A tryptophan on a helix of the target, the plasmid-encoded fimbriae regulation protein of Enterobacterales, lay between the heavy-chain and light-chain loops of the starting antibody Fv. All structures and binding outcomes described here were computed rather than measured.

Target sequence: MMLNRKDADYYLGKEIMLARIRRGALIPAKVNEEHFWLLIGISSIHSEKIIQALRDYLVFGVSRKDVCERYEVNNGYFSTSLNRLSRISQAAAQMVVYYS

Starting design: VH: EVQLVQSGAEVKKPGSSVKVSCKASGGLFILYAISWVRQAPGQGLEWMGAIMPLIRYINYAQKFQGRVTITADESTSTAYMELSSLRSEDTAVYYCARGALGRGGLAYWGQGTLVTVSS VL: NFMLTQPHSVSESPGKTVTISCTRSSGSIRGFRVQWYQQRPGSAPTTVIYEYNKRPSGVPDRFSGSIDSSSNSASLTISGLKTEDEADYYCQSSGLTLFGVIFGGGTKLTVL

Folding the sequences together gives this model.
């Protein structure tokens, strides 16, 4: 019995997103605030402007354009900082097996 | 249950310093910013600064820069605010306050500490 | 720096509705979440509205919050006024600095 293509695409898209989250992907608007501060706490990110921009983007779902304008952050710098935090989150996700 | 318990009232002379403590219970102390807010008699609320121990970050309101020192002792879950070079206009109730998860603001407040500056 | 401007006082009769405004001098009101605090004499402030229009548990639903982007303001509305609502009310928003807090000047509500 064959699933139609629309149903299969929906389930595949959902599985891909869940796999990304399990590996530590940071989905805009979906990051818990305590989680965000824990990630910042183990990072080397110290710029007040970038921390505020990342918080508004990841925790509160403010658009990338708006956070960069609001805090006067260069878009390239925002992208680099987001990637740094994402790599830290990915490492943290791999650490789960060492805590119980 | 989050509780913020502050040290008792103090009477100080002009030119001296005062150090107010704020012991926090409930939750992970280092994870949350602790703000200090004062209120002079009959006046509004005035933010003085905040400390976030996890990231070793301190932010002072410009008005108090140079006179206020905010610290935290993680082993006792206690924040401190010290105000130096006291003047009569520093007579106020001093509050510590803490935010809540997912909320922008000061969800939990200490009982307040009255500091009276008089000769 | 920016300011949050509130009326100094408002008054209204029991059972009626009052609205207290909070106008931001610069930067969009939508960009900086607004909280409202109630303070009775001799007590620490308590939250009645957070994040523009959300009520903490235990706050009656006659307390509501709203924003108006065209006037760059937030509002606290108290319907069905009771004498126990007589207090000072402060709006609060974030500043541009991390963990920075700005308060409005406060509004004394009198219930006559």
């Amino acid at each position: 019995m064959m699933l139609n293509r629309k149903d299969a695409d929906y389930y595949l898209g959902k599985e891909i997103m869940l796999a990304r989250i399990r590996r530590g992907a940071l989905i805009p608007a979906k990051v818990n605030e305590e989680h965000f501060w824990l990630l910042i706490g183990i990072s080397s990110i110290h710029s007040e402007k970038i921390i505020q921009a990342l918080r508004d983007y990841l925790v509160f779902g403010v658009s990338r354009k708006d956070v960069c304008e609001r805090y006067e952050v260069n878009n390239g710098y925002f992208s680099t900082s987001l990637n740094r935090l994402s790599r830290i989150s990915q490492a943290a996700a791999q650490m789960v097996v060492y805590y119980s | 249950e989050v509780q913020l318990v502050q040290s008792g009232a103090e009477v100080k002379k002009p030119g001296s310093s005062v150090k107010v403590s704020c012991k926090a219970s409930g939750g992970l102390f280092i994870l949350y910013a602790i703000s200090w807010v004062r209120q002079a008699p009959g006046q509004g609320l005035e933010w003085m600064g905040a400390i976030m121990p996890l990231i070793r970050y301190i932010n002072y309101a410009q008005k108090f820069q140079g006179r206020v020192t905010i610290t935290a002792d993680e082993s006792t879950s206690t924040a401190y605010m010290e105000l130096s070079s006291l003047r009569s206009e520093d007579t106020a109730v001093y509050y510590c306050a803490r935010g809540a998860l997912g909320r922008g603001g000061l969800a939990y407040w200490g009982q307040g500490t009255l500091v009276t500056v008089s000769s | 720096n920016f300011m949050l401007t509130q009326p100094h006082s408002v008054s209204e009769s029991p059972g009626k509705t009052v609205t207290i405004s909070c106008t931001r001098s610069s930067g969009s009101i939508r960009g900086f979440r607004v909280q409202w605090y109630q303070q009775r004499p001799g007590s620490a402030p308590t939250t009645v509205i957070y994040e523009y229009n959300k009520r903490p548990s235990g706050v009656p639903d006659r307390f509501s919050g709203s924003i108006d982007s065209s006037s760059n303001s937030a509002s606290l509305t108290i319907s069905g006024l009771k004498t126990e609502d007589e207090a000072d009310y402060y709006c609060q928003s974030s500043g541009l600095t991390l963990f920075g807090v700005i308060f409005g000047g406060g509004t004394k509500l009198t219930v006559l």

Numbering runs sequentially along each chain, not by an antibody scheme. Binder residues are introduced as heavy-chain or light-chain; all others belong to the target.

## Variant 1

Applied to the starting design, glutamine in place of light-chain Leu96 and asparagine in place of light-chain Leu98 strongly disfavored predicted binding. The first leucine had hydrogen-bonded to Gln52 through its backbone. The second had rested against Trp37, Glu48 and Gln52, with a backbone hydrogen bond to Glu48. No reliable pose emerged, perhaps because a small amide covered the tryptophan poorly.

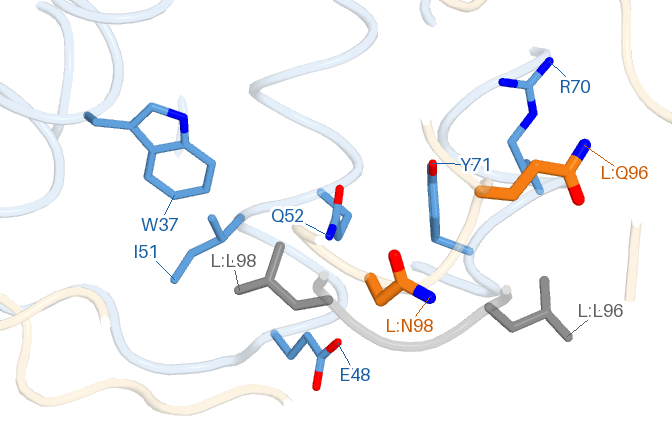
Light-chain Gln96 and Asn98 (orange) replace leucines (gray) near target residues including Trp37, Glu48 and Gln52 (blue). In every panel, a dashed line is a polar contact in that particular model; the text follows the consensus of the predictions, so the two can differ.

## Variant 2

For lysine in place of heavy-chain Leu31 and glutamine in place of light-chain Leu98, the prediction was much worse binding. The heavy-chain leucine had touched Glu34, Trp37 and Leu38. The variant could not be placed confidently, plausibly because both replacements put polar groups beside Trp37.

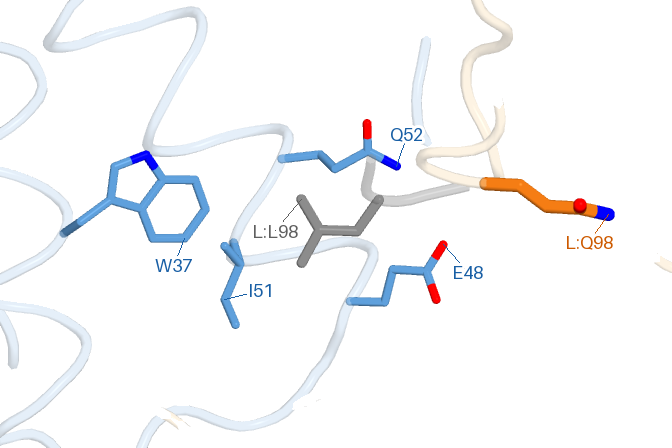
Light-chain Gln98 is overlaid on the earlier pose near target Trp37, Glu48, Ile51 and Gln52.

## Variant 3

When asparagine was introduced in place of heavy-chain Ile55 and serine in place of light-chain Thr97, the modelled complex was weaker. The isoleucine had contacted Trp37 and Ile40, whereas the threonine only grazed Glu48 and Gln52. Lost hydrophobic packing seemed the likelier cause, although the new pose was uncertain.

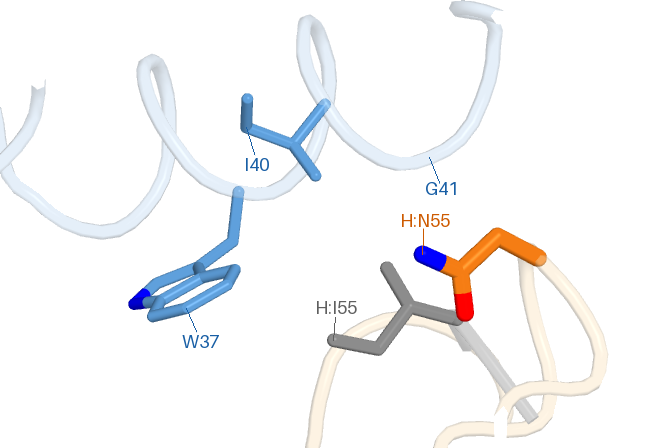
Heavy-chain Asn55 is shown with target Trp37, Ile40 and Gly41.

## Variant 4

Once leucine stood in place of heavy-chain Arg103 and tyrosine in place of light-chain Leu98, predicted affinity was far lower. The arginine had scarcely reached Glu33. No dependable pose was obtained, but tyrosine may have been too bulky for the space beside Trp37 and Gln52.

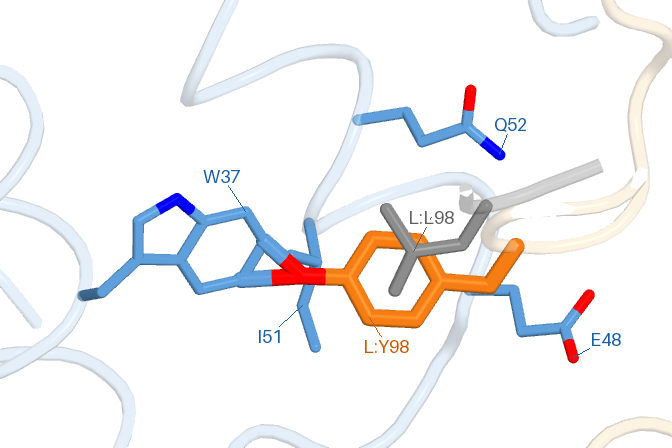
Light-chain Tyr98 is shown with target Trp37, Glu48, Ile51 and Gln52.

## Variant 5

Tryptophan in place of heavy-chain Met52 and glutamine in place of light-chain Phe32 amounted to a large predicted loss. The methionine had leaned on Trp37, and the phenylalanine on Arg70. Crowding at the first site or loss of the aromatic face at the second was plausible, but the geometry remained unresolved.

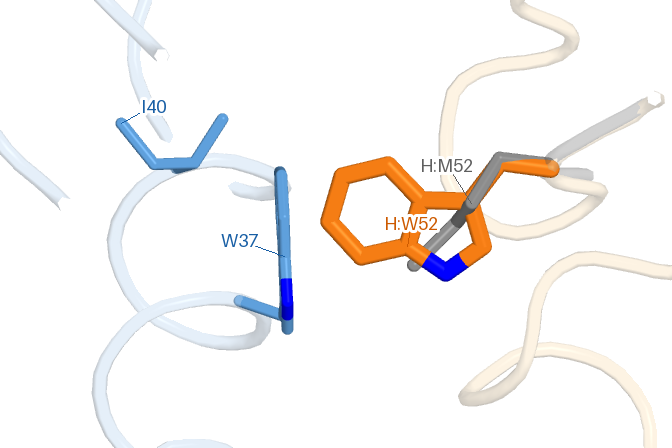
Heavy-chain Trp52 is overlaid on the earlier pose near target Trp37 and Ile40.

## Variant 6

Applied to the running best, still the starting design, tyrosine in place of heavy-chain Gly104 and threonine in place of light-chain Leu96 were predicted to be roughly binding-neutral. Where glycine had made no steady contact, tyrosine hydrogen-bonded to Asp56 and met Phe60. Light-chain Arg33 lost Phe60, possibly offsetting this. Threonine preserved the backbone bond to Gln52. Neither replacement was kept.

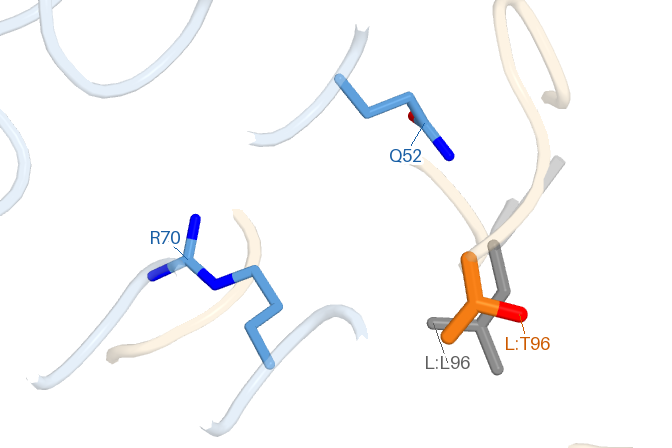
Light-chain Thr96 is shown with target Gln52 and Arg70.

## Variant 7

For glutamine in place of light-chain Leu96 and arginine in place of light-chain Leu98, much worse binding was predicted. Arginine could in principle pair with Glu48, but no credible pose formed, suggesting that charge did not substitute for leucine's fit against Trp37 and Gln52.

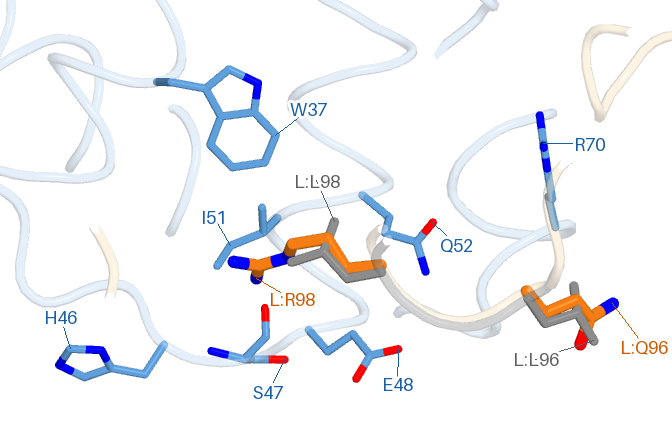
Light-chain Gln96 and Arg98 are overlaid on the earlier pose near target Trp37, Glu48, Gln52 and Arg70.

## Variant 8

When alanine was introduced in place of heavy-chain Tyr32 and asparagine in place of light-chain Ser94, the modelled complex was about as tight as before. The tyrosine's hydrogen bond to Glu34 disappeared, light-chain position 94 stayed off the target, and light-chain Leu96 gained contact with Tyr71. The bond thus appeared dispensable or compensated. The pair was not retained.

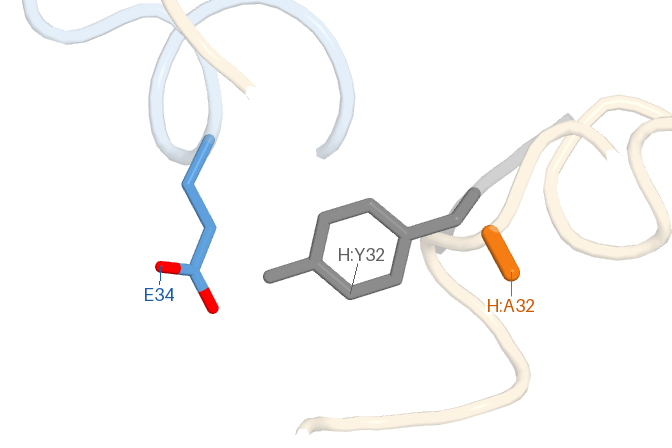
Heavy-chain Ala32 is shown with target Glu34.

## Variant 9

Once isoleucine stood in place of heavy-chain Leu54 and glutamate in place of light-chain Ser94, predicted affinity was higher, and both entered the running best. Isoleucine kept the contacts with Trp37 and Gly41 and added Leu38, so its branching may have fitted the helix better. The glutamate made no steady contact, though an indirect contribution remained possible. Elsewhere, light-chain Leu98 left Trp37, and light-chain Arg33 approached the like-charged Arg55.

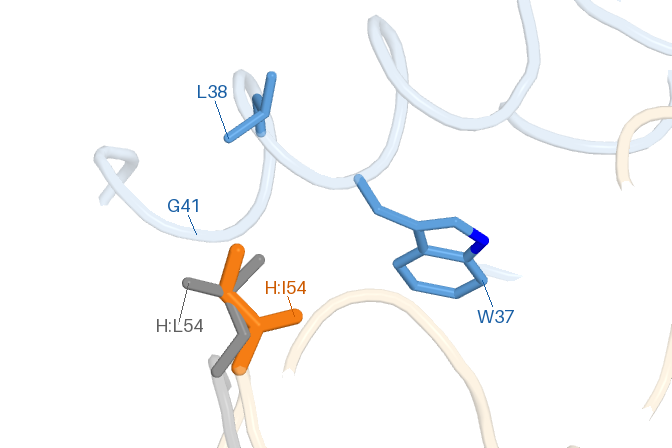
Heavy-chain Ile54 is shown with target Trp37, Leu38 and Gly41.

## Variant 10

Serine in place of both heavy-chain Gly99 and light-chain Thr97 was essentially neutral for predicted binding and was not carried forward. The first position remained out of steady contact, and the second still brushed Glu48 and Gln52. Light-chain Glu51 lost contact with Phe60 at no evident cost.

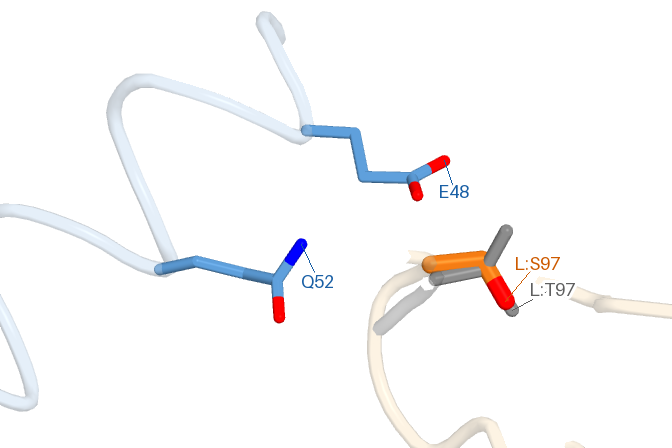
Light-chain Ser97 is shown with target Glu48 and Gln52.

## Variant 11

Applied to the running best, phenylalanine in place of heavy-chain Leu31 and methionine in place of heavy-chain Ile54 disfavored predicted binding. Both positions retained Leu38 but lost Trp37, and the first also lost Glu34. Although heavy-chain Ile55 picked up Trp37, side-chain shape seemed to matter here beyond hydrophobicity.

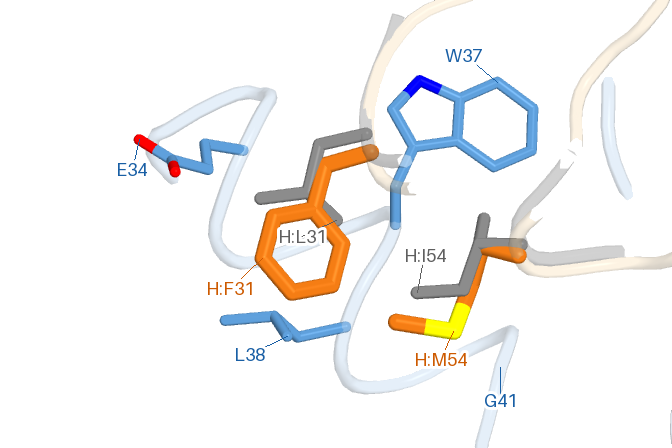
Heavy-chain Phe31 and Met54 are shown with target Glu34, Trp37, Leu38 and Gly41.

## Variant 12

For histidine in place of light-chain Arg33 and threonine in place of light-chain Leu98, the expectation was far worse binding. Histidine kept Phe60 and avoided the like charges of Arg55 and Arg70, but forfeited a salt bridge to Asp56, which heavy-chain Arg103 took up. Leucine had contacted Glu48, Ile51 and Gln52; the shorter threonine reached only Gln52 and lost the backbone bonds to Glu48 and Gln52. Either replacement could have been responsible.

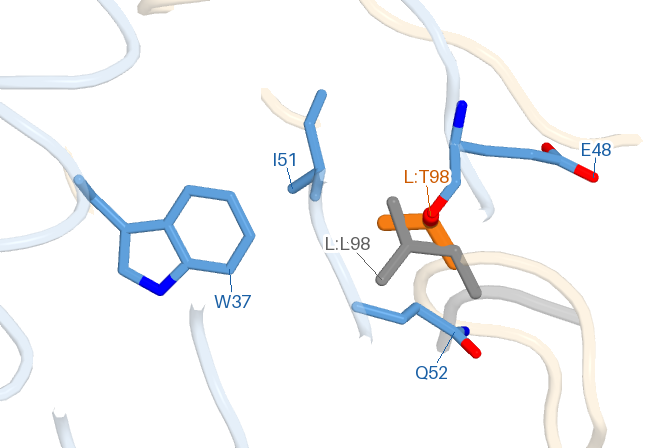
Light-chain Thr98 is shown with target Trp37, Glu48, Ile51 and Gln52.

## Variant 13

When serine was introduced in place of heavy-chain Leu101 and alanine in place of light-chain Gly31, the modelled complex was much tighter, and this variant became the running best. Leucine had pressed against Glu33 and Glu34, whereas serine only skimmed them and Asn32. Alanine kept the backbone bond to Arg70, and light-chain Leu98 regained Trp37. Serine may have left the carboxylates better hydrated, or alanine may have stiffened its loop; the two effects were not separated.

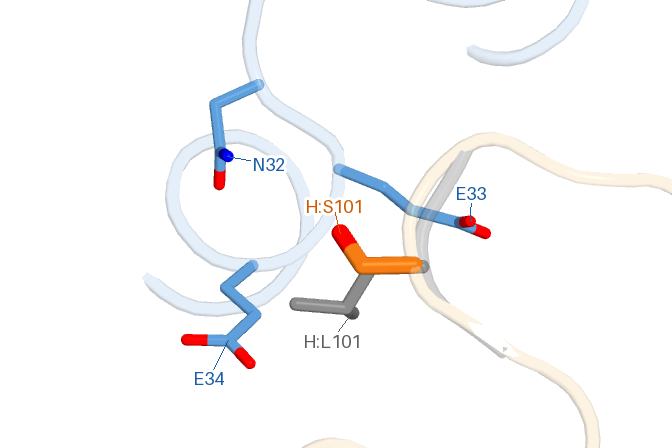
Heavy-chain Ser101 is shown with target Asn32, Glu33 and Glu34.

## Variant 14

Once aspartate stood in place of heavy-chain Tyr32 and leucine in place of heavy-chain Ser101, predicted affinity fell sharply. The tyrosine's hydrogen bond and packing with Glu34 vanished, and the restored leucine lay against that glutamate. Both an added negative charge and a hydrophobic cover plausibly suited this acidic patch poorly.

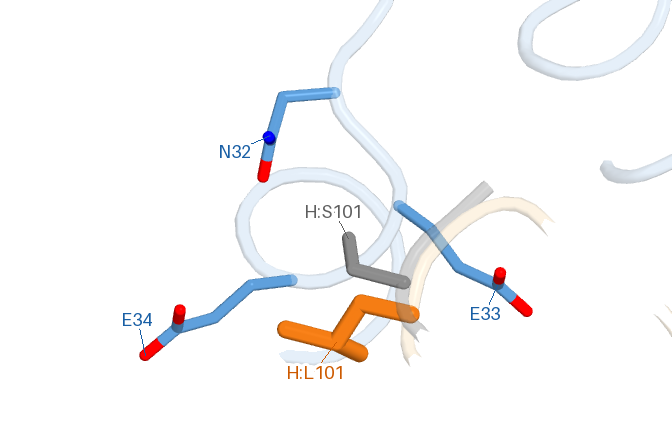
Heavy-chain Leu101 is shown with target Asn32, Glu33 and Glu34.

## Variant 15

Asparagine in place of light-chain Arg30 and aspartate in place of light-chain Leu98 were a major setback for predicted binding. Asparagine, like arginine, only grazed Arg70. Aspartate gave up leucine's packing on Trp37 and Gln52 and scarcely met Glu48, which probably repelled it.

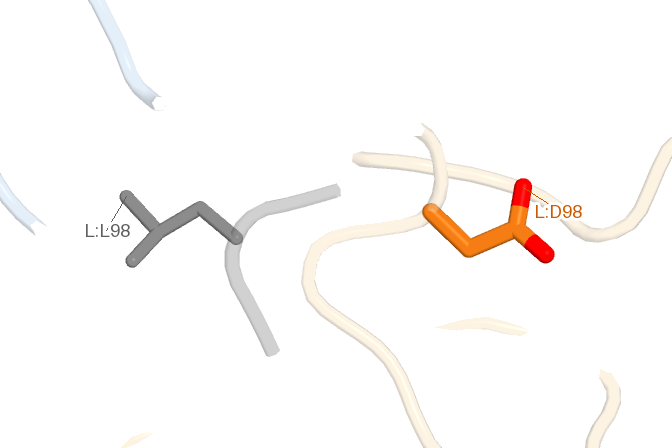
Light-chain Asp98 is shown with the old binder overlaid on the new pose and no target residue close enough to draw.

## Variant 16

Applied to the running best, asparagine in place of heavy-chain Gly102 and glutamate in place of light-chain Phe32 strongly disfavored predicted binding. The backbone bond to Glu33 was lost, perhaps because it required glycine's flexibility. Phenylalanine had lain against Arg70 and Tyr71, whereas glutamate hardly reached Arg70 despite its complementary charge.

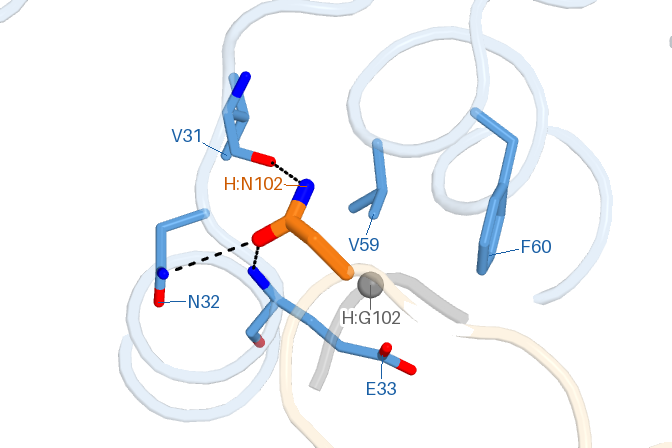
Heavy-chain Asn102 is shown with target residues including Asn32, Glu33 and Phe60.

## Final design and target preferences

Variant 13 was the overall best and was predicted to bind far better than the start. It carried heavy-chain Ile54 and Ser101 and light-chain Ala31 and Glu94.

Final design: VH: EVQLVQSGAEVKKPGSSVKVSCKASGGLFILYAISWVRQAPGQGLEWMGAIMPIIRYINYAQKFQGRVTITADESTSTAYMELSSLRSEDTAVYYCARGASGRGGLAYWGQGTLVTVSS VL: NFMLTQPHSVSESPGKTVTISCTRSSGSIRAFRVQWYQQRPGSAPTTVIYEYNKRPSGVPDRFSGSIDSSSNSASLTISGLKTEDEADYYCQSEGLTLFGVIFGGGTKLTVL

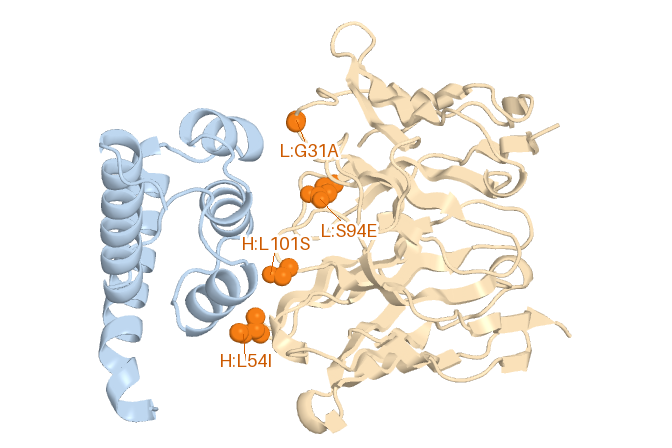
The final complex shows the target in pale blue, the binder in pale orange and the replaced side chains as orange spheres.

The predictions favored a closely fitted hydrophobic collar around Trp37, formed by heavy-chain Leu31, Met52 and Ile54 and light-chain Leu98 and Phe99. Near Glu33 and Glu34 they favored small residues, heavy-chain Ser101 and Gly102, while heavy-chain Tyr32 and Tyr57 hydrogen-bonded to Glu34 and Glu48, respectively. The preferred light chain offered aromatic Phe32 to target Arg70 and Tyr71, cationic Arg33 to target Asp56 and Phe60, and backbone bonds from its positions 31 and 96.

Because replacements came in pairs, individual preferences remained inferences. The most consistent was to keep light-chain Leu98, since every variant with a polar, charged or aromatic substitute was predicted to bind far worse. The predictions also argued against bulkier or polar residues around Trp37, added acids or hydrophobic bulk beside Glu33 and Glu34, and trading packing for a possible charge pair.